What a nanobody needs to bind a SnoaL-like domain-containing protein

The surface this nanobody covers takes in a short stretch of helix, aromatic side chains on nearby strands, and loops rich in acidic residues. It belongs to our target, a SnoaL-like domain-containing protein.

The target sequence is: MSDAIRQWMEKYITAWTTNKPEDIRALFTEDAVYATRPYDPDAWRGHEQIVERWLTAADEPDEWTFEWSPLGSDGDLHFVQGRTTYLGDRPSYENLWVVRLGPAGRATAFTEWFMERKA

The starting nanobody is: DVQLVESGGGLVQPGGSLRLSCAASESISNIYALAWYRQGPGEQRELVAVINSGGGTKYADSVKGRFTISRDNAKNMVYLLMSNLRPEDTAVYYCNRINWDPWGQGTQVTVSS

The predicted pose of the binder on its target:
């Protein structure tokens, strides 16, 4: 477990909380790919698209909590297991985040796997 | 890939209500965000409402307070409840992922006295 993935996850949680374009861009390289599912035909490519799509569907602060731990890594490829809980009767999720880190600790690729938690 | 089929459109008088439905061919619990768009006569398609996987919603200013988007992951359905309809809400309504191509056939909503 490298400090790089822990620092990246802290930056991700910051961006998720602030929803500021500069915080979102700081997570990714210029040409990064953000996939919201495995084999995503609709992946977001590059800073402009990532920022636009993130903000279009952004969670509001204080509506969610997130628990996570590093699951493993292989070189620059990192796996993070998590659990996202939303307020009220909203769906909750268990997550597997696949992050490929590149220069300056920015992701070149990020894939969210998420599975709705049933009671 | 997930197929999304719109239904529930129709003719309604001003001030009336309709509920649009969007049926998915696969589990929508794996889809980060779903949205309703509309395209009026001679207009560009516009985003009307978004719902993300966590149930957070966003609305276009023109429909805020009148329209409600919801999702039912168990039924693989997304809904748009439209209230206090106005003639300017007349459009073909589409359900889709954010900025995804291709588009379905949509469902026509006509608000006319």
């Amino acid at each position: 477990m490298s400090d790089a993935i822990r620092q990246w996850m802290e930056k991700y949680i910051t961006a998720w909380t602030t929803n500021k374009p500069e915080d979102i861009r700081a997570l990714f390289t210029e040409d990064a790919v953000y996939a919201t599912r495995p084999y995503d035909p609709d992946a977001w490519r590059g800073h402009e698209q990532i920022v636009e799509r993130w903000l279009t569907a952004a969670d509001e602060p204080d509506e969610w909590t997130f628990e996570w731990s590093p699951l493993g890594s292989d070189g620059d490829l990192h796996f993070v297991q998590g659990r996202t809980t939303y307020l009220g009767d909203r769906p909750s999720y268990e997550n597997l985040w696949v992050v490929r880190l590149g220069p300056a600790g920015r992701a070149t690729a990020f894939t969210e796997w998420f599975m709705e938690r049933k009671a | 890939d997930v197929q999304l089929v719109e239904s529930g459109g129709g003719l309604v008088q001003p001030g009336g209500s309709l509920r649009l439905s969007c049926a998915a061919s696969e589990s929508i619990s794996n889809i980060y965000a779903l949205a309703w768009y509309r395209q009026g006569p001679g207009e560009q398609r516009e985003l009307v409402a978004v719902i993300n996987s966590g149930g957070g919603t966003k609305y276009a200013d023109s429909v805020k307070g009148r329209f409600t988007i919801s999702r039912d992951n168990a039924k693989n359905m997304v809904y748009l409840l439209m209230s206090n309809l106005r003639p300017e809400d007349t459009a073909v309504y589409y359900c889709n992922r954010i900025n995804w191509d291709p588009w379905g056939q949509g469902t026509q909503v006509t608000v006319s006295s």

Numbering runs sequentially along each chain, with no antibody scheme. Every structure here is modelled, and every effect on binding comes from a calculation rather than an experiment. Each variant is built on the running best and compared with it. The swaps are always in the binder.

Variant 1. Gly54Leu, in CDR2, is predicted to be very harmful, and the model finds no reliable pose. The glycine only grazes target Tyr86, Arg90, Pro91 and Tyr93. Leucine might seem good company for those rings, but there may be no room for it.

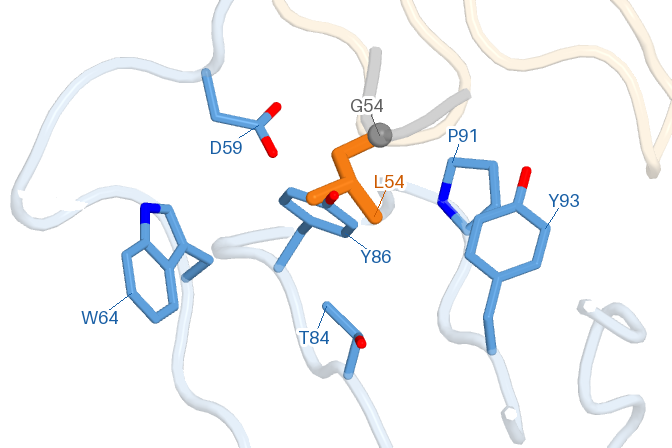
Gly54Leu on the earlier pose near target Tyr86, Pro91 and Tyr93, with the old residue gray, the new one orange and the target's residues blue. Here and below, any dashes link polar atoms that lie close in one sampled model; some don't hold up in repeat predictions, and the text doesn't count them.

Variant 2. In CDR1, Tyr32Leu is also predicted to be very harmful, leaving the placement uncertain. The tyrosine rests against target Thr36, Trp44 and Ala57, and a shorter, branched side chain probably cannot span that patch as a flat ring does.

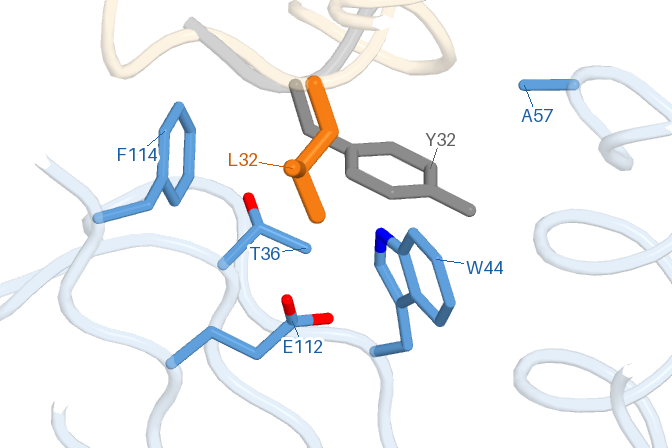
Tyr32Leu on the earlier pose, with target Thr36, Trp44 and Ala57.

Variant 3. Gly54Thr is predicted to be harmful. Threonine packs against target Tyr86, Tyr93 and Phe114 and hydrogen bonds to Arg90 and Tyr93, but the binder shifts. Although its Asn30 and Lys58 gain contacts, its Ser29, Tyr32 and Asn52 lose theirs with target Glu116, Ala57 and Asp59, respectively. The local gains apparently cost too much elsewhere.

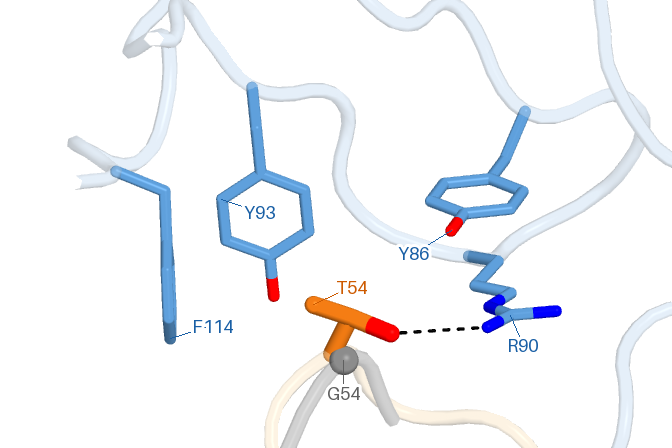
Gly54Thr, with the old binder laid onto the new pose, beside target Tyr86, Arg90, Tyr93 and Phe114.

Variant 4. With Gly54Met, the prediction is very harmful, and no trustworthy pose emerges. Even a flexible side chain fails to replace glycine's light touch, suggesting that this spot needs its small size or backbone freedom.

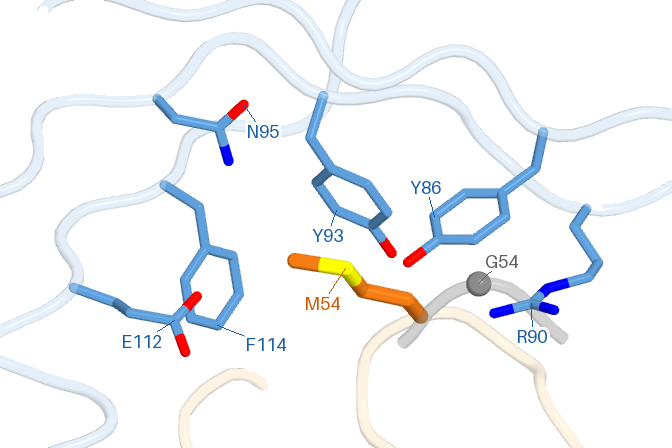
Gly54Met with target Tyr86, Arg90, Tyr93 and Phe114.

Variant 5. Next door, Gly55Glu is predicted to be very harmful, with the docking left in doubt. The glycine brushes target Arg90, a plausible partner for an acid, but the loop may depend on glycine to make its turn.

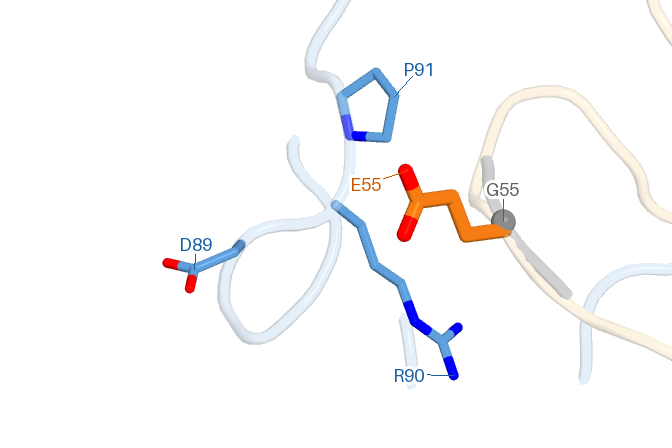
Gly55Glu on the earlier pose, near target Asp89, Arg90 and Pro91.

Variant 6. Gly56Gln comes out as very harmful in the prediction, again without a dependable pose. This glycine also just reaches target Arg90, and glutamine may be too long for the space.

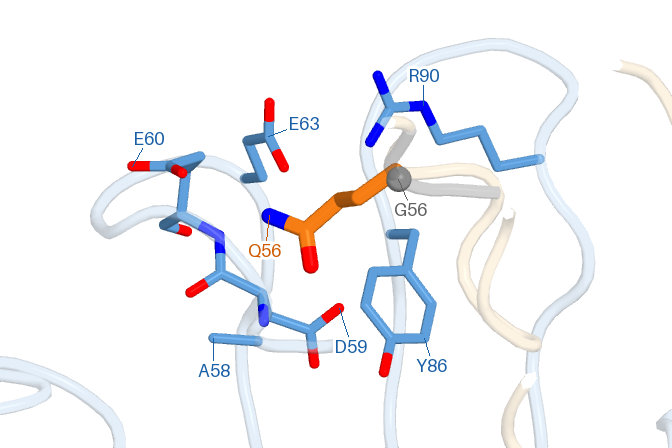
Gly56Gln on the earlier pose, near target Glu60, Glu63 and Arg90.

Variant 7. Back in CDR1, Asn30Leu is predicted to be very harmful, and the model cannot settle on a complex. The asparagine makes only glancing contact with target Thr36, Arg37 and Phe114, so its contacts do not explain the loss.

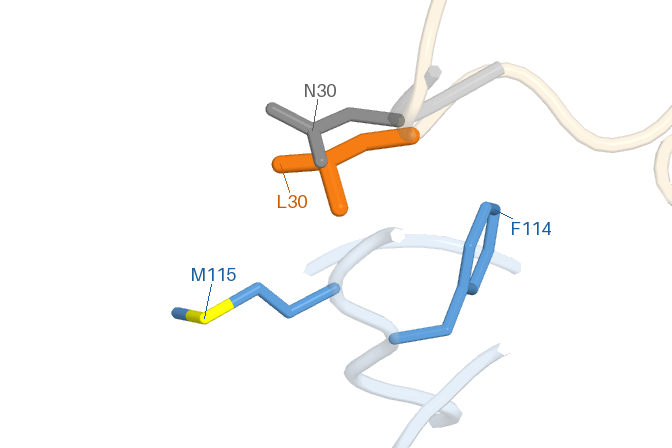
Asn30Leu on the earlier pose, beside target Phe114 and Met115.

Variant 8. Asn52Trp, in CDR2, is predicted to be very harmful and yields no convincing pose. The asparagine packs against target Ala57 and hydrogen bonds to its backbone and to Asp59. A bulky indole is unlikely to reproduce that arrangement.

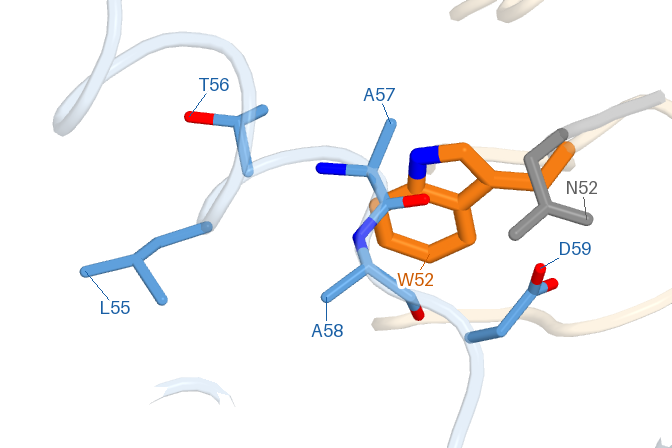
Asn52Trp on the earlier pose, with target Ala57, Ala58 and Asp59.

Variant 9. For Asn52Ile the forecast is likewise very harmful, and the pose uncertain. Isoleucine is much closer to asparagine in size, but its side chain cannot hydrogen bond. Together, these swaps suggest that the polar links to target Ala57 and Asp59 matter.

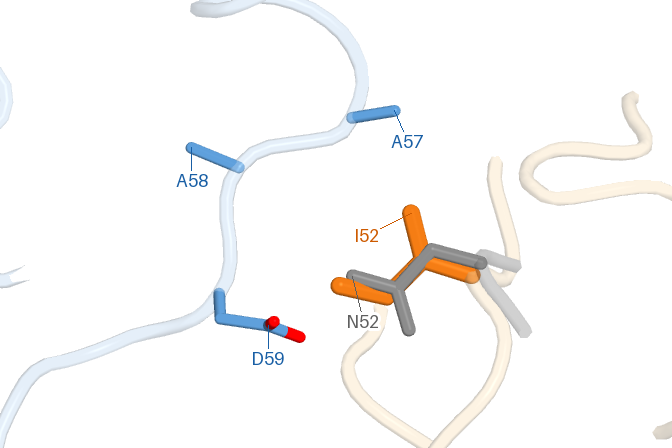
Asn52Ile on the earlier pose, with target Ala57, Ala58 and Asp59.

Variant 10. Ile98Leu, in CDR3, is predicted to be helpful and joins the running best. Isoleucine packs against Arg53 and Thr56 of the target helix. Leucine gives up Thr56, stays against that arginine and adds a backbone hydrogen bond to it. Moving the branch outward may let the main chain settle better.

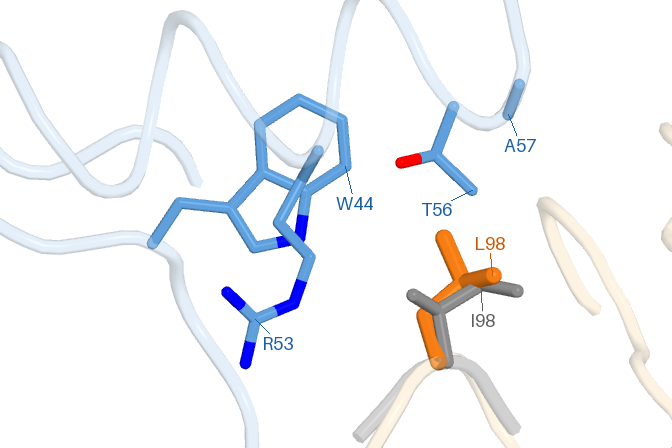
Ile98Leu with target Trp44, Arg53, Thr56 and Ala57.

Variant 11. In CDR2, Ser53Arg is predicted to be helpful, and we carry it forward too. The arginine keeps serine's packing and backbone hydrogen bond with target Tyr93, while adding packing against Phe114 and a salt bridge to Glu112. A long side chain with a positive tip seems well matched to rings beside an acid. Elsewhere, binder Asn52 gains a hydrogen bond to the backbone of target Ala58, and binder Val50 leaves target Ala57.

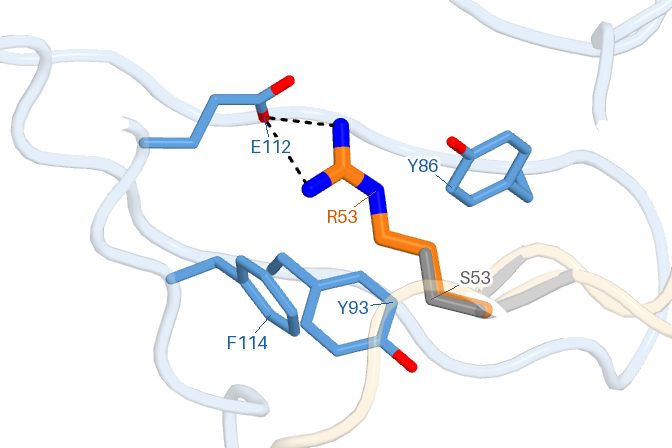
Ser53Arg with target Tyr86, Tyr93, Glu112 and Phe114.

Variant 12. Ser29Met, in CDR1, is predicted to be very harmful, with no secure placement. In the running best, the serine both touches and hydrogen bonds to target Glu116. Methionine removes the hydroxyl and adds greasy bulk beside a charge, probably a poor trade.

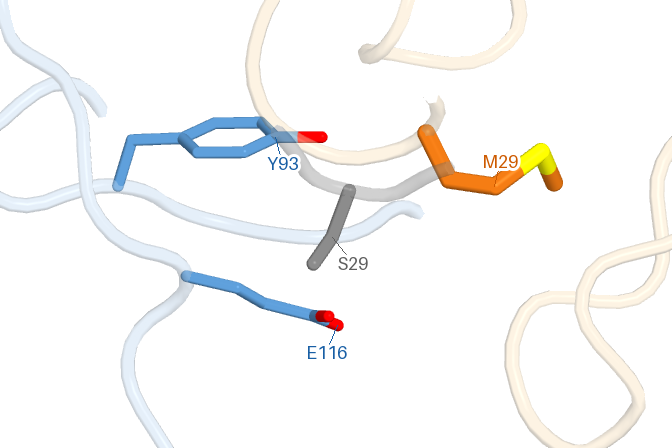
Ser29Met on the earlier pose, near target Tyr93 and Glu116.

Variant 13. In CDR3, Trp100Asn is predicted to be helpful and becomes part of the running best. Tryptophan lies against target Pro41 and Asp42. Asparagine keeps only Asp42 and adds a hydrogen bond to target Arg53. Binder Val50 now meets target Thr56, while binder Asn52 loses its bond to target Ala58. This charged edge may suit a smaller residue.

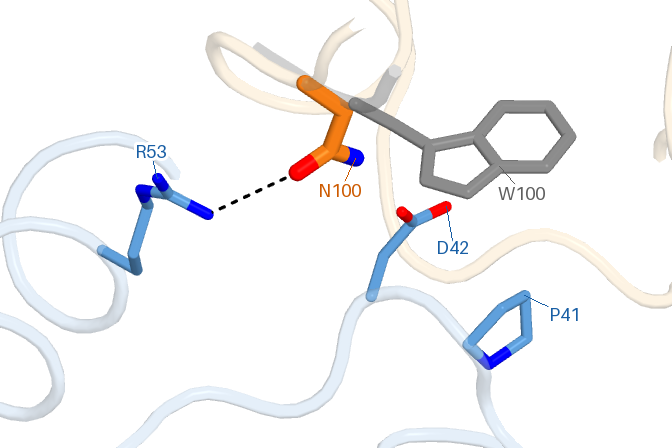
Trp100Asn with target Pro41, Asp42 and Arg53.

Variant 14. The calculation finds Lys58Met, in CDR2, very harmful, and offers no firm pose. The lysine packs against target Ala58 and forms a salt bridge with Glu60. Methionine has a similar shape but no charge, which points to the salt bridge as important.

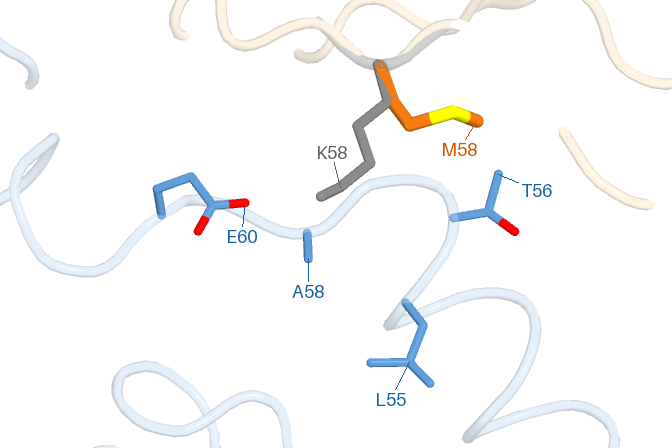
Lys58Met on the earlier pose, with target Thr56, Ala58 and Glu60.

Variant 15. Asn100Gly is predicted to be harmless, though no improvement, so asparagine stays. Glycine loses the hydrogen bond to target Arg53 and hardly reaches Asp42, while binder Leu98 picks up target Thr56. The earlier gain here may therefore owe more to removing tryptophan than to adding that bond.

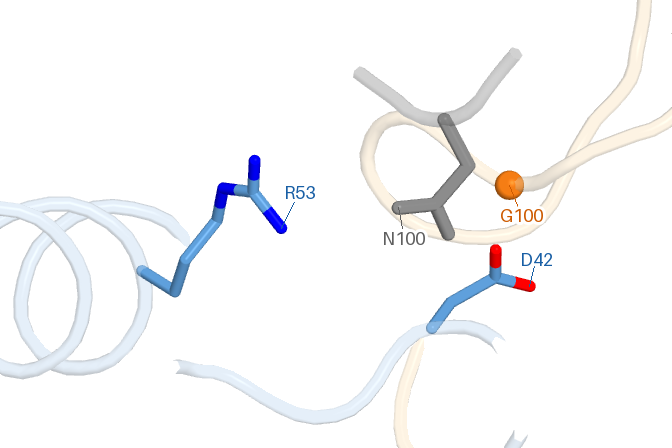
Asn100Gly with target Asp42 and Arg53.

Variant 16. Ser29Phe is predicted to be very harmful. Phenylalanine lies against target Glu116, as serine does, and binder Val50 loses target Thr56. Those contacts hardly account for so large a drop, but as with methionine, hydrophobic bulk beside an acid is a plausible cause.

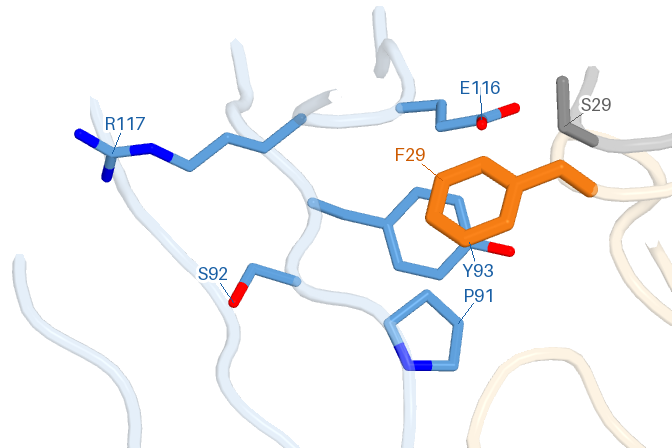
Ser29Phe with target Tyr93, Glu116 and Arg117.

Variant 17. Leu98Gly is predicted to be harmful. Leucine's packing and backbone hydrogen bond with target Arg53 dwindle to a faint contact, and binder Asp101 comes close to the like charge of target Asp42. The leucine side chain probably helps hold CDR3 in place.

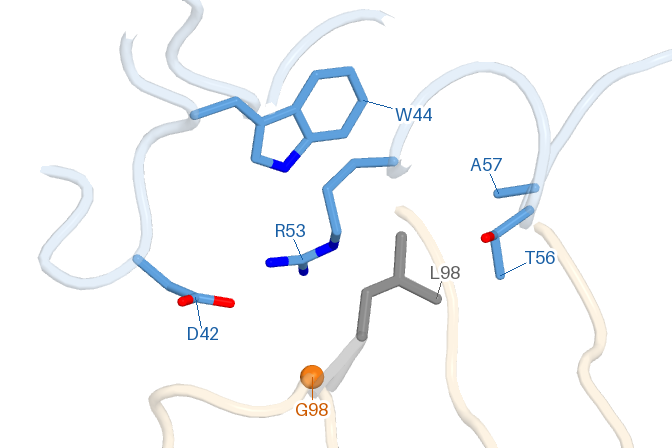
Leu98Gly with target Asp42, Arg53 and Thr56.

Variant 18. Gly56Ser makes no real difference: it is predicted to be harmless, and we keep glycine. Where glycine skims target Glu63 and Arg90, serine hydrogen bonds to Glu63 and the backbone of Ala58. Unlike glutamine, it seems small enough to fit, yet its new bonds bring no clear gain.

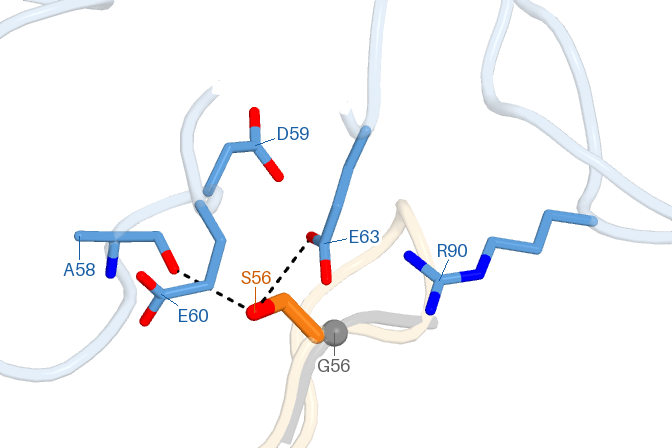
Gly56Ser with target Ala58, Glu63 and Arg90.

Variant 19. Asp101Glu, in CDR3, is predicted to be harmless but brings no benefit, and the running best stands. Both acids sit at the fringe of the interface, scarcely touching target Asp42, so the extra length probably matters little.

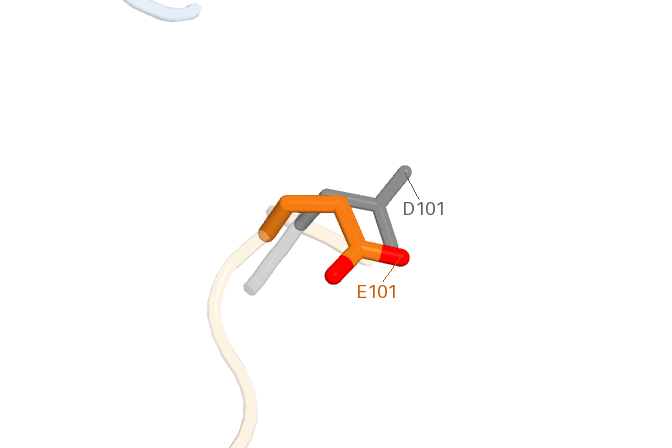
Asp101Glu, with no target residue close enough to be drawn.

The best design overall is Ser53Arg + Ile98Leu + Trp100Asn. It is predicted to bind far better than the start, and its interface is modelled with confidence.

Its sequence is: DVQLVESGGGLVQPGGSLRLSCAASESISNIYALAWYRQGPGEQRELVAVINRGGGTKYADSVKGRFTISRDNAKNMVYLLMSNLRPEDTAVYYCNRLNNDPWGQGTQVTVSS

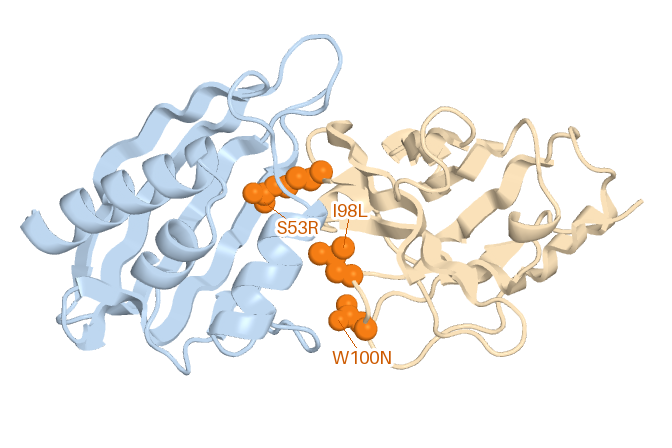
The whole final complex, with the target pale blue, the binder pale orange and the side chains that differ from the start as orange spheres.

So what does this target want? The predictions favor positive charges facing its acids: binder Arg53 reaches past target Tyr93 and Phe114 to Glu112, and binder Lys58 pairs with target Glu60. The final model also pairs binder Arg97 with target Asp40 and Asp42, and binder Glu26 with target Arg37, though neither position is varied here.

Around the target helix, the predictions favor a close fit. That means an aromatic ring at binder position 32 against target Thr36, Trp44 and Ala57, asparagine at 52 bonding to target Ala57 and Asp59, and leucine at 98 against target Arg53.

Elsewhere on the binder, they favor small residues: serine at 29, glycine at 54 and 55, glycine or serine at 56, and asparagine or glycine at 100. They argue against hydrophobic replacements at 29, 30, 52 and 58, and against crowding the CDR2 glycines, where extra contacts alone do not improve predicted binding.